Scientist: The target is p53 and DNA damage-regulated protein 1 from Mortierellaceae, or possibly one domain of it: MELVSNLQKRELVAEDILTNKELIVDYDRRRNSNREALSKLKKELSQEKKVWVNLGDMFIKMPKENVEKMIKKDQTTLDEEIADIRETMKQKVVELEQLEGGDGSKSRAFQLKGMK

The starting binder is this nanobody: QVQLVESGGGLVQAGDSLRLSCAASGRDSVIRFSGWFRQALGKEREFVAVIRLKDDKTYYTDSVKGRFTISRDNAKNTVYLQMNSLKPEDTAVYYCARAYLFPPPFGPYEEPFAYWGQGTQVTVSS

Folding the sequences together gives this model.
Amino acid sequence: MELVSNLQKRELVAEDILTNKELIVDYDRRRNSNREALSKLKKELSQEKKVWVNLGDMFIKMPKENVEKMIKKDQTTLDEEIADIRETMKQKVVELEQLEGGDGSKSRAFQLKGMK
Amino acid sequence: QVQLVESGGGLVQAGDSLRLSCAASGRDSVIRFSGWFRQALGKEREFVAVIRLKDDKTYYTDSVKGRFTISRDNAKNTVYLQMNSLKPEDTAVYYCARAYLFPPPFGPYEEPFAYWGQGTQVTVSS
Repeated sequence: MELVSNLQKRELVAEDILTNKELIVDYDRRRNSNREALSKLKKELSQEKKVWVNLGDMFIKMPKENVEKMIKKDQTTLDEEIADIRETMKQKVVELEQLEGGDGSKSRAFQLKGMK
Repeated sequence: QVQLVESGGGLVQAGDSLRLSCAASGRDSVIRFSGWFRQALGKEREFVAVIRLKDDKTYYTDSVKGRFTISRDNAKNTVYLQMNSLKPEDTAVYYCARAYLFPPPFGPYEEPFAYWGQGTQVTVSS
């Protein structure tokens, strides 16, 4: 019974690691999009006082300074969230190693090295 | 797998208060946020309030700031929305959500969220 519960725990931890990795990818895409938007606001829209923003059901014109502040705040939040997810993933990898180390398997450590 | 059940909606008069509850069952250890969204008839779903589960930091849309308070009871796995000084423009279906990702500052919100409740109607008459 302990072995069955241990195997279930390992599967759940491994799935959590993979899901967190996907979240980092999603956040990176958002950071890149934000970086491109900030560059456009600084260069191509440098003379504009207001800019159009998509709110889902309509476009609204907002002061450029406010849009820049909101995007910069989002960048700070994304950096913090990515760092927290990476720390969580490190802890999950240690947890998985401890669960696997209890039964002595070395092949799972090799599989983890191959994932990135 | 997480299931969410909202309660506490109803018909009230302008100036009244309501407290919405969102009880969660099941587990997903990757979920990082819980929140409330609302959808008025003929409108897109909009952000109302979000709480970060690791430290209870809260975020509100400007139109509810100072009137609404999001909170949670970790022991009951329940998130609350205290709505004070209700206005007719607060009339909407209110949805509880749990999410992996922080809501973006602009654009549609549906894609960042992993789990949604069925919604509870709040109607504020003048």

Where does it sit?

Colleague: The structures and outcomes here all come from computation, not measurement, and numbering runs sequentially along each chain. The binder's CDR1 and CDR2 face acidic helical surfaces: S29 and V30 meet target D16, while R32, R52 and K54 form salt bridges in the patch around target E81 and D84. In CDR3, binder Y100 and L101 lie against target L23, the backbone at 102 hydrogen-bonds to target Y27 and R30, and F106 nestles among target V53, V67 and M70. This design is our first template, the best so far, on which mutations are made.

Scientist: What affinity change is expected from L to Y at position 101, F to K at 102, P to G at 108 and E to G at 111?

Colleague: A predicted decrease, so the template stays. Binder L101 rests on target L23 and Y27, and F102 on target T77, but the variant cannot be placed reliably, leaving the cause open.

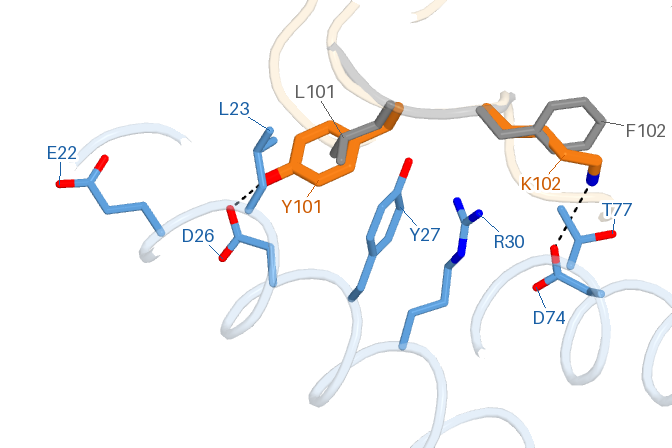
L to Y at 101 and F to K at 102 near target L23, Y27 and T77, with old side chains gray, new ones orange and target residues blue. These views use one predicted model apiece and draw its polar contacts as dashes; the text follows the consensus of the predictions, so the two can differ.

Scientist: Evaluate S to M at position 34, Y to R at 100, F to A at 102 and F to N at 113: better, worse or equivalent?

Colleague: A better binder, as predicted, and the new template. Binder R100 still lies against target L23. A102 gives up target T77 but keeps the hydrogen bonds to Y27 and R30, which need only its backbone. Binder P108 settles against target G56, while 34 and 113 make no lasting contact. No single mutation can take the credit.

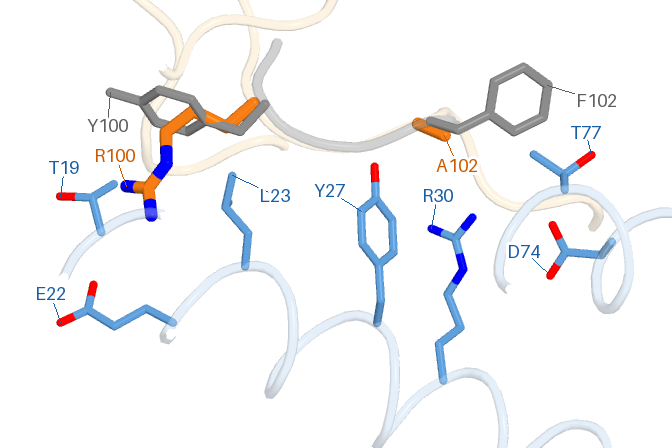
F to A at 102 and Y to R at 100 near target L23, Y27 and R30.

Scientist: Would R to K at position 32, R to Q at 52, R to W at 100 and F to Y at 106 be worth keeping?

Colleague: No, predicted binding declines sharply, and no dependable pose emerges. Binder R32 and R52 pair with the target's acidic patch. Lysine is shorter and glutamine uncharged, so weakened salt bridges are one possible cause.

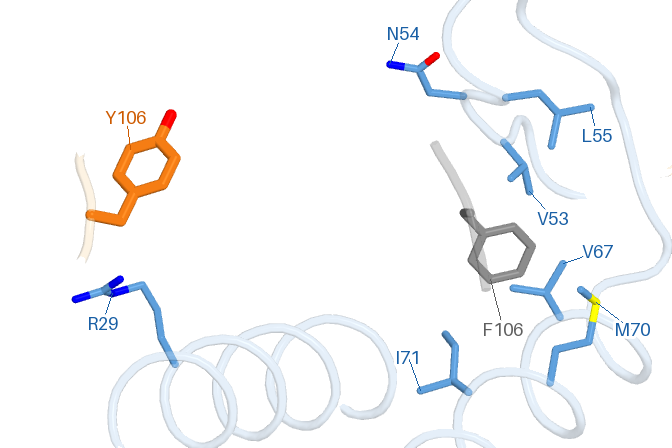
F to Y at 106, laid onto the template's pose, near target V53, V67 and M70.

Scientist: Tell me whether I to V at position 31, L to Y at 101, A to F at 102 and P to G at 108 leave binding better or worse.

Colleague: Far worse, in the prediction. The pose shifts: binder Y101 leaves target L23 and hydrogen-bonds to target D74, and position 102 loses its backbone bonds. Binder R100 gains a salt bridge to target D26, but binder K54 loses its bridge to target D84. The new contacts apparently cannot replace the old arrangement.

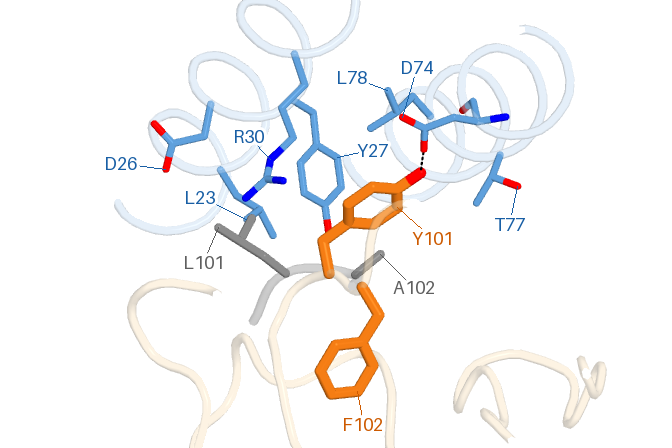
L to Y at 101 and A to F at 102 near target Y27, R30 and D74.

Scientist: Compare the template with F to W at position 106 plus G to R at 107. Which binds more tightly?

Colleague: The template, by a wide predicted margin. Binder F106 fits among target V53, V67, M70 and I71, and G107 bonds backbone to backbone with target N54. The variant's placement is uncertain, but larger side chains could crowd this corner.

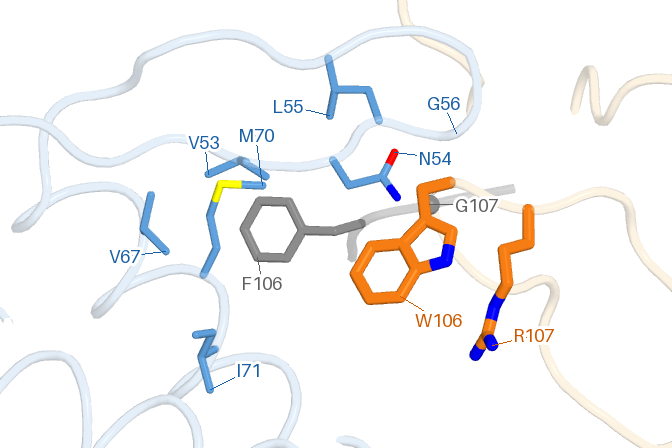
F to W at 106 and G to R at 107, laid onto the template's pose, near target V53, N54 and M70.

Scientist: What follows from S to N at position 29, R to H at 100, P to A at 104 and P to T at 105?

Colleague: Predicted binding becomes much weaker, with no trustworthy pose. Binder S29 hydrogen-bonds to target D16 and K92 in the template, and P105 touches target D74. Prolines restrain a backbone, so replacing these might loosen CDR3.

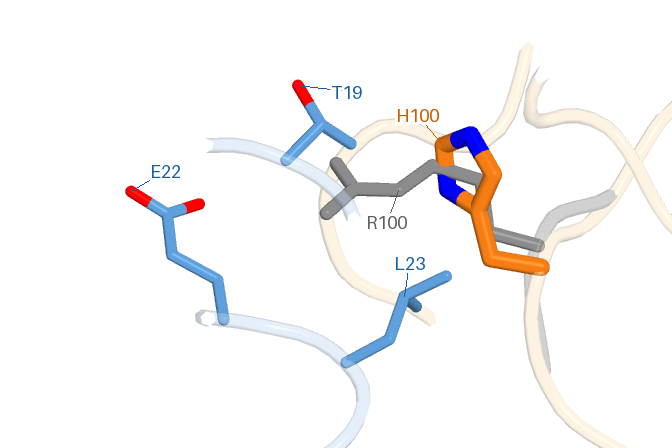
R to H at 100 near target T19, E22 and L23.

Scientist: What affinity change is expected from V to K at position 30 and A to W at 102?

Colleague: A large predicted decrease, and the binder finds no settled position. Lysine might seem suited to target D16, but it replaces binder V30's compact contact with target D16 and T19. Tryptophan adds bulk where the binder's backbone meets target Y27 and R30. Either could be responsible.

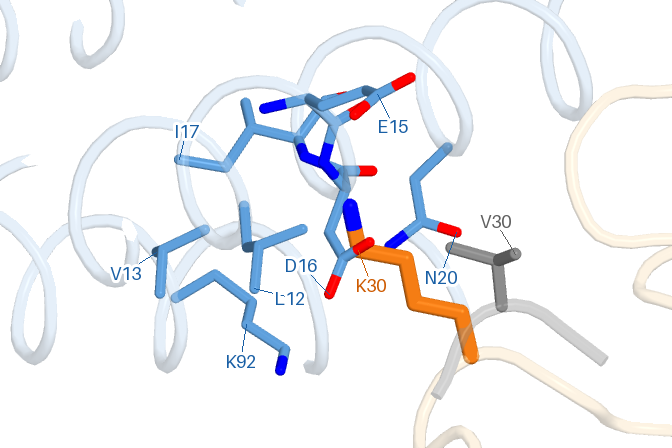
V to K at 30, laid onto the template's pose, near target E15, D16 and N20.

Scientist: How do you rate V to H at position 30, P to N at 105, F to M at 106 and G to V at 107?

Colleague: As a much worse binder by prediction, with unresolved geometry. All the replaced residues touch the target. Methionine lacks binder F106's flat ring, and valine may hinder the backbone shape that lets binder G107 reach target N54.

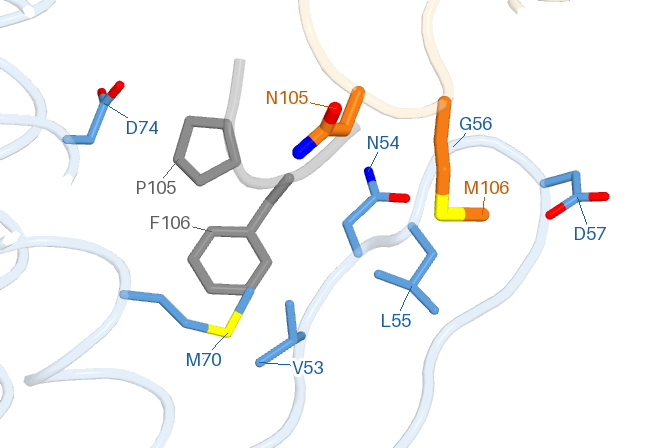
F to M at 106 and P to N at 105, laid onto the template's pose, near target V53, M70 and D74.

Scientist: Is it worth adopting S to D at position 29, F to L at 33, R to P at 100 and L to V at 101?

Colleague: No, modelled binding falls steeply, and no clear pose remains. Aspartate would put negative charge beside target D16. The other mutations shrink binder side chains that cover target E81, L23 and Y27, so several explanations are plausible.

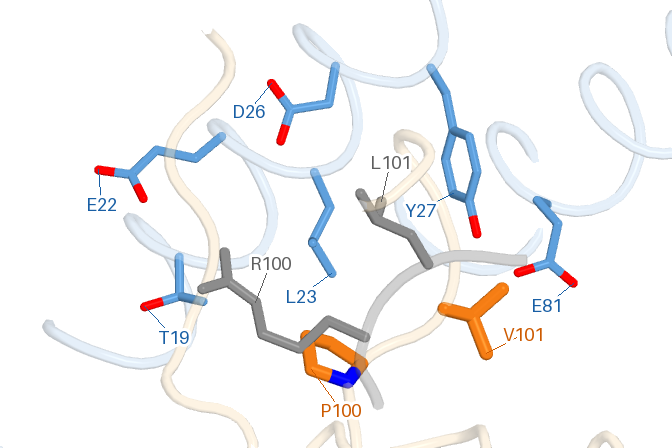
L to V at 101 and R to P at 100, laid onto the template's pose, near target L23 and Y27.

Scientist: Do A to P at position 102 and F to A at 106 leave binding better or worse?

Colleague: Much worse, as modelled. Binder A106 reaches only target M70, probably leaving the hydrophobic patch underfilled. Binder P102 gains packing on target Y27, T77 and L78 but, having no backbone NH, keeps only the bond to R30. Binder L101 also loses target L23, and binder G107 loses target N54.

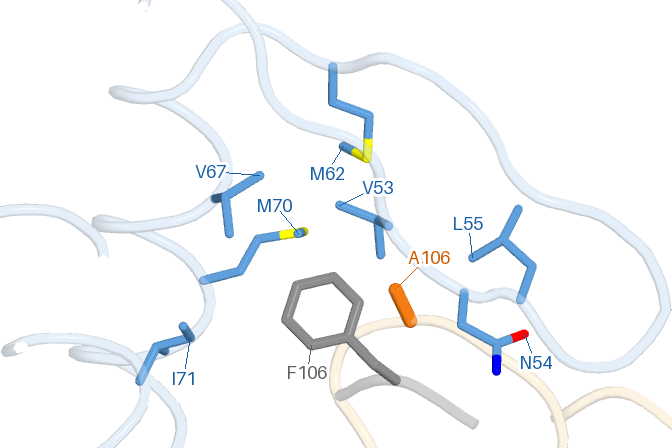
F to A at 106 near target V53, V67, M70 and I71.

Scientist: Which binds more tightly, the template or a design with A to L at position 99 and E to S at 110?

Colleague: The variant is predicted to, and it becomes the template. Neither position contacts the target steadily, before or after. Elsewhere, binder K57 gains a salt bridge to target E80 and binder E44 meets target D57, although binder K65 approaches the like-charged target K73. The effect seems indirect, perhaps through loop shape or reduced negative charge.

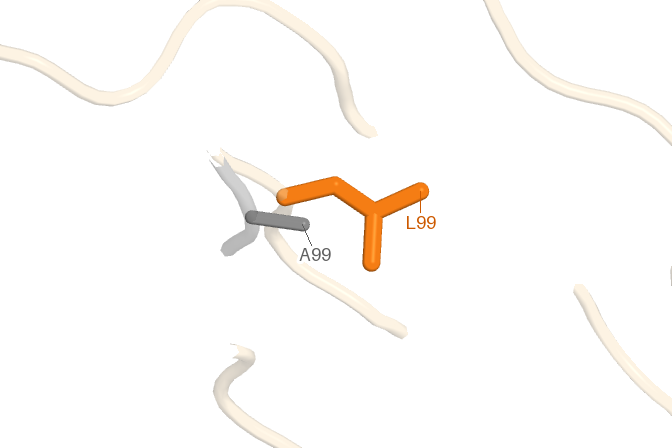
A to L at 99, with no target residue close enough to draw.

Scientist: What consequence do R to H at position 32 and G to V at 107 have?

Colleague: Computed binding becomes far weaker, without a credible pose. Binder R32 bridges target E81 and D84 and leans on I85, which a short, mostly neutral histidine is unlikely to match. Binder G107 now only grazes the target, though its flexibility could still matter.

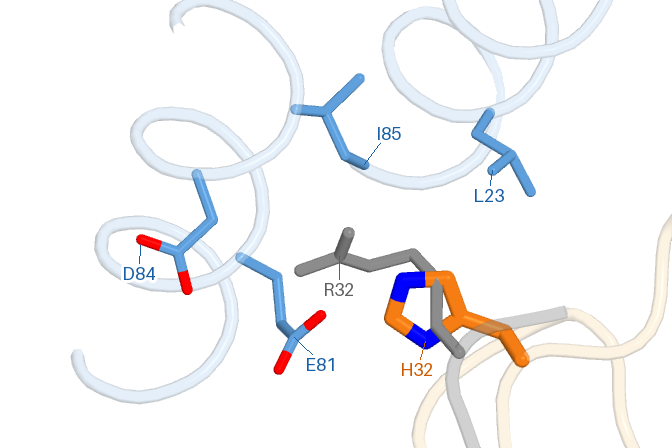
R to H at 32 near target E81, D84 and I85.

Scientist: How should affinity change with S to Y at position 29, R to H at 32, K to H at 54 and L to W at 101?

Colleague: A large drop is predicted, and the arrangement is unclear. The histidines replace binder charges paired with target D84, while big rings replace smaller side chains beside target D16 and L23. Lost attraction and crowding could both contribute.

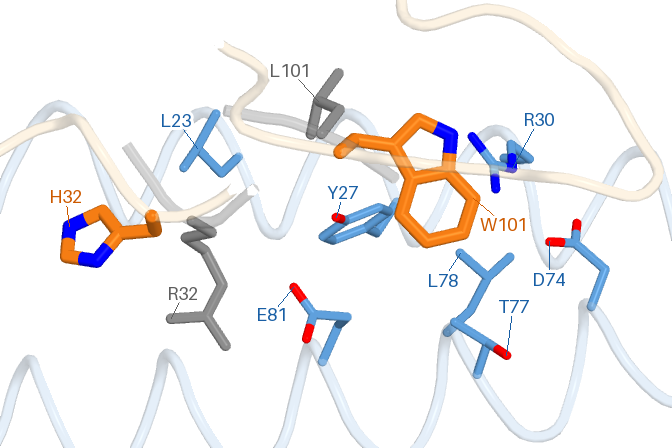
L to W at 101 and R to H at 32, laid onto the template's pose, near target L23, Y27 and E81.

Scientist: Evaluate S to G at position 29 with R to I at 52.

Colleague: A far worse binder in the model, with no firm placement. Glycine lacks the hydroxyl binder S29 can offer target D16, and isoleucine cannot reproduce binder R52's salt bridges to target E80 and E81. Both polar contacts may matter.

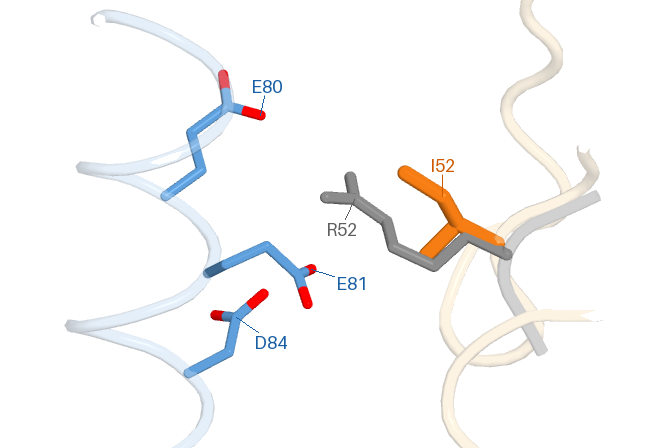
R to I at 52, laid onto the template's pose, near target E80, E81 and D84.

Scientist: Would you keep L to Y at position 101 with P to G at 108?

Colleague: No, predicted binding declines greatly. Binder Y101 keeps leucine's contacts with target L23, D26 and Y27, and even adds a hydrogen bond to D26. Position 108 loses its faint touch on target L55 and G56, and binder E44 leaves target D57. These contacts hardly explain so large a loss; glycine may make the loop too flexible.

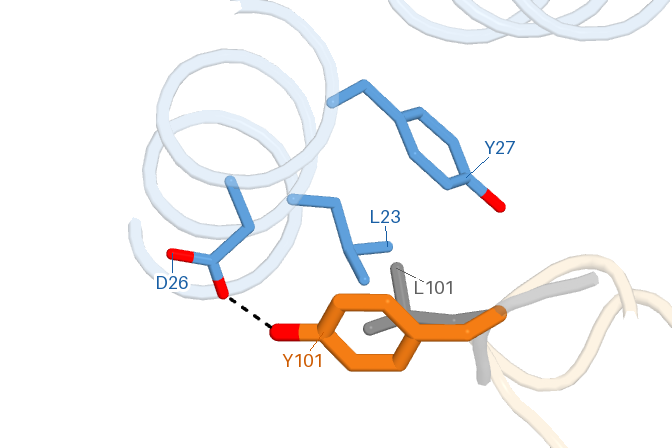
L to Y at 101 near target L23, D26 and Y27.

Scientist: Is binding better or worse with R to T at position 32 and F to Y at 106?

Colleague: Far worse, according to the prediction, and the pose is undetermined. Threonine removes the binder's charge facing target E81 and D84. Tyrosine brings a hydroxyl toward nonpolar target V53, M62, V67 and I71, where burying it could be costly.

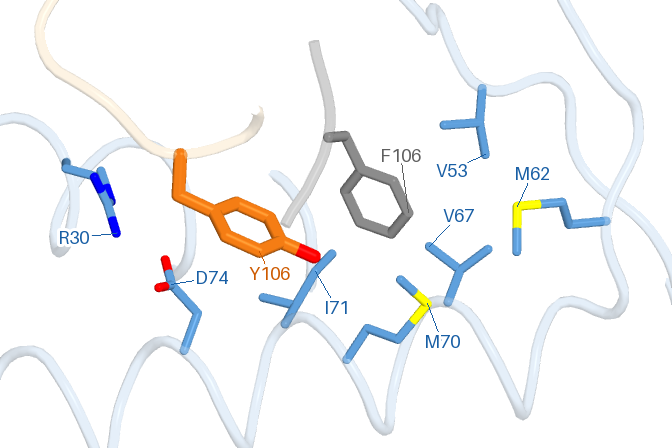
F to Y at 106, laid onto the template's pose, near target V53, M62, V67 and I71.

Scientist: Set F to Y at position 33 plus L to P at 101 against the template. Which binds more tightly?

Colleague: The template is expected to, by far, and the variant has no convincing pose. Binder F33 rests on target E81, where a hydroxyl seems a modest addition. Proline would shorten binder L101's reach toward target L23 and constrain the backbone, but its effect is not isolated.

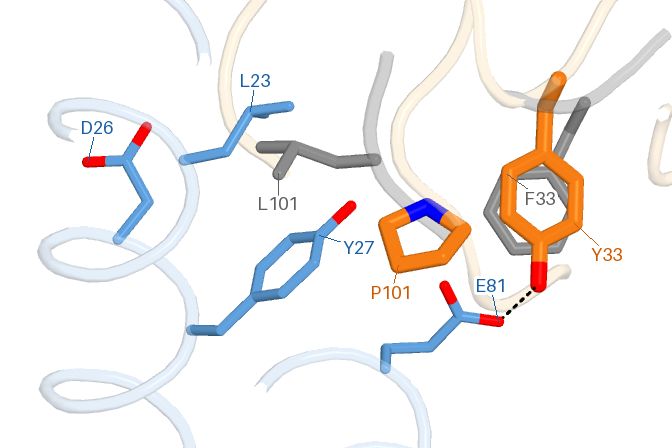
L to P at 101 and F to Y at 33 near target L23, Y27 and E81.

Scientist: What happens with L to Y at position 101, A to P at 102, P to G at 108 and E to G at 111?

Colleague: Predicted binding becomes much weaker. Binder Y101 again hydrogen-bonds to target D26, and P102 trades its bond to target Y27 for packing, while binder R100 picks up a backbone bond there. However, binder V30 loses target D16 and binder K57 loses target E80. Local gains may come at the expense of the other loops.

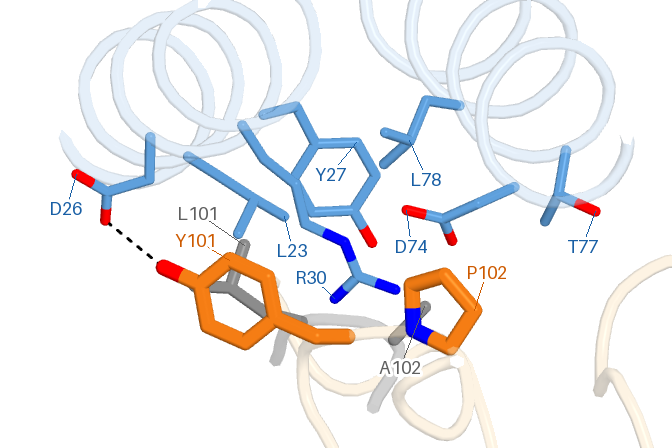
L to Y at 101 and A to P at 102 near target D26, Y27 and R30.

Scientist: Which design comes out best overall?

Colleague: The one carrying S to M at position 34, A to L at 99, Y to R at 100, F to A at 102, E to S at 110 and F to N at 113. It is predicted to bind far better than the start, with moderate confidence in its interface: QVQLVESGGGLVQAGDSLRLSCAASGRDSVIRFMGWFRQALGKEREFVAVIRLKDDKTYYTDSVKGRFTISRDNAKNTVYLQMNSLKPEDTAVYYCARLRLAPPPFGPYSEPNAYWGQGTQVTVSS

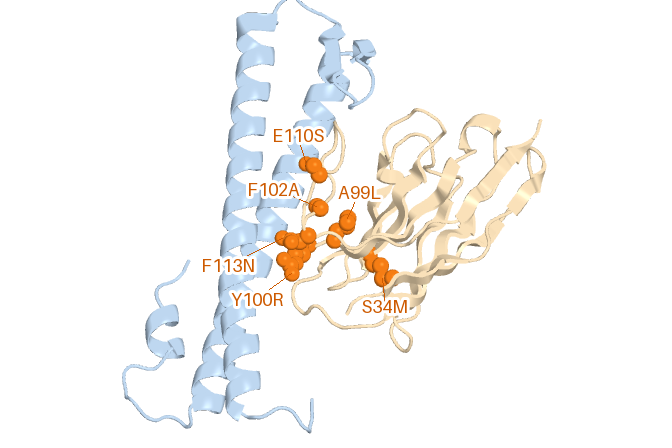
The final complex, target pale blue and binder pale orange, with side chains that differ from the start as orange spheres.

Scientist: So what does this target want from a binder?

Colleague: The predictions favor positive side chains at binder R32, R52, K54 and K57, facing target E80, E81 and D84, with F33 resting on E81. They favor small S29 and compact V30 beside target D16, leucine at 101 against target L23 and Y27, and phenylalanine at 106 in the hydrophobic patch around target V53, V67 and M70. Alanine suffices at 102, where the backbone bonds to target Y27 and R30.

They disfavor designs that remove those charges, resize the hydrophobic anchors, or replace the prolines and glycine of binder CDR3, even when new hydrogen bonds appear. Both gains preserve these features and include mutations outside the direct contacts. Since mutations always come in groups, each preference remains an inference.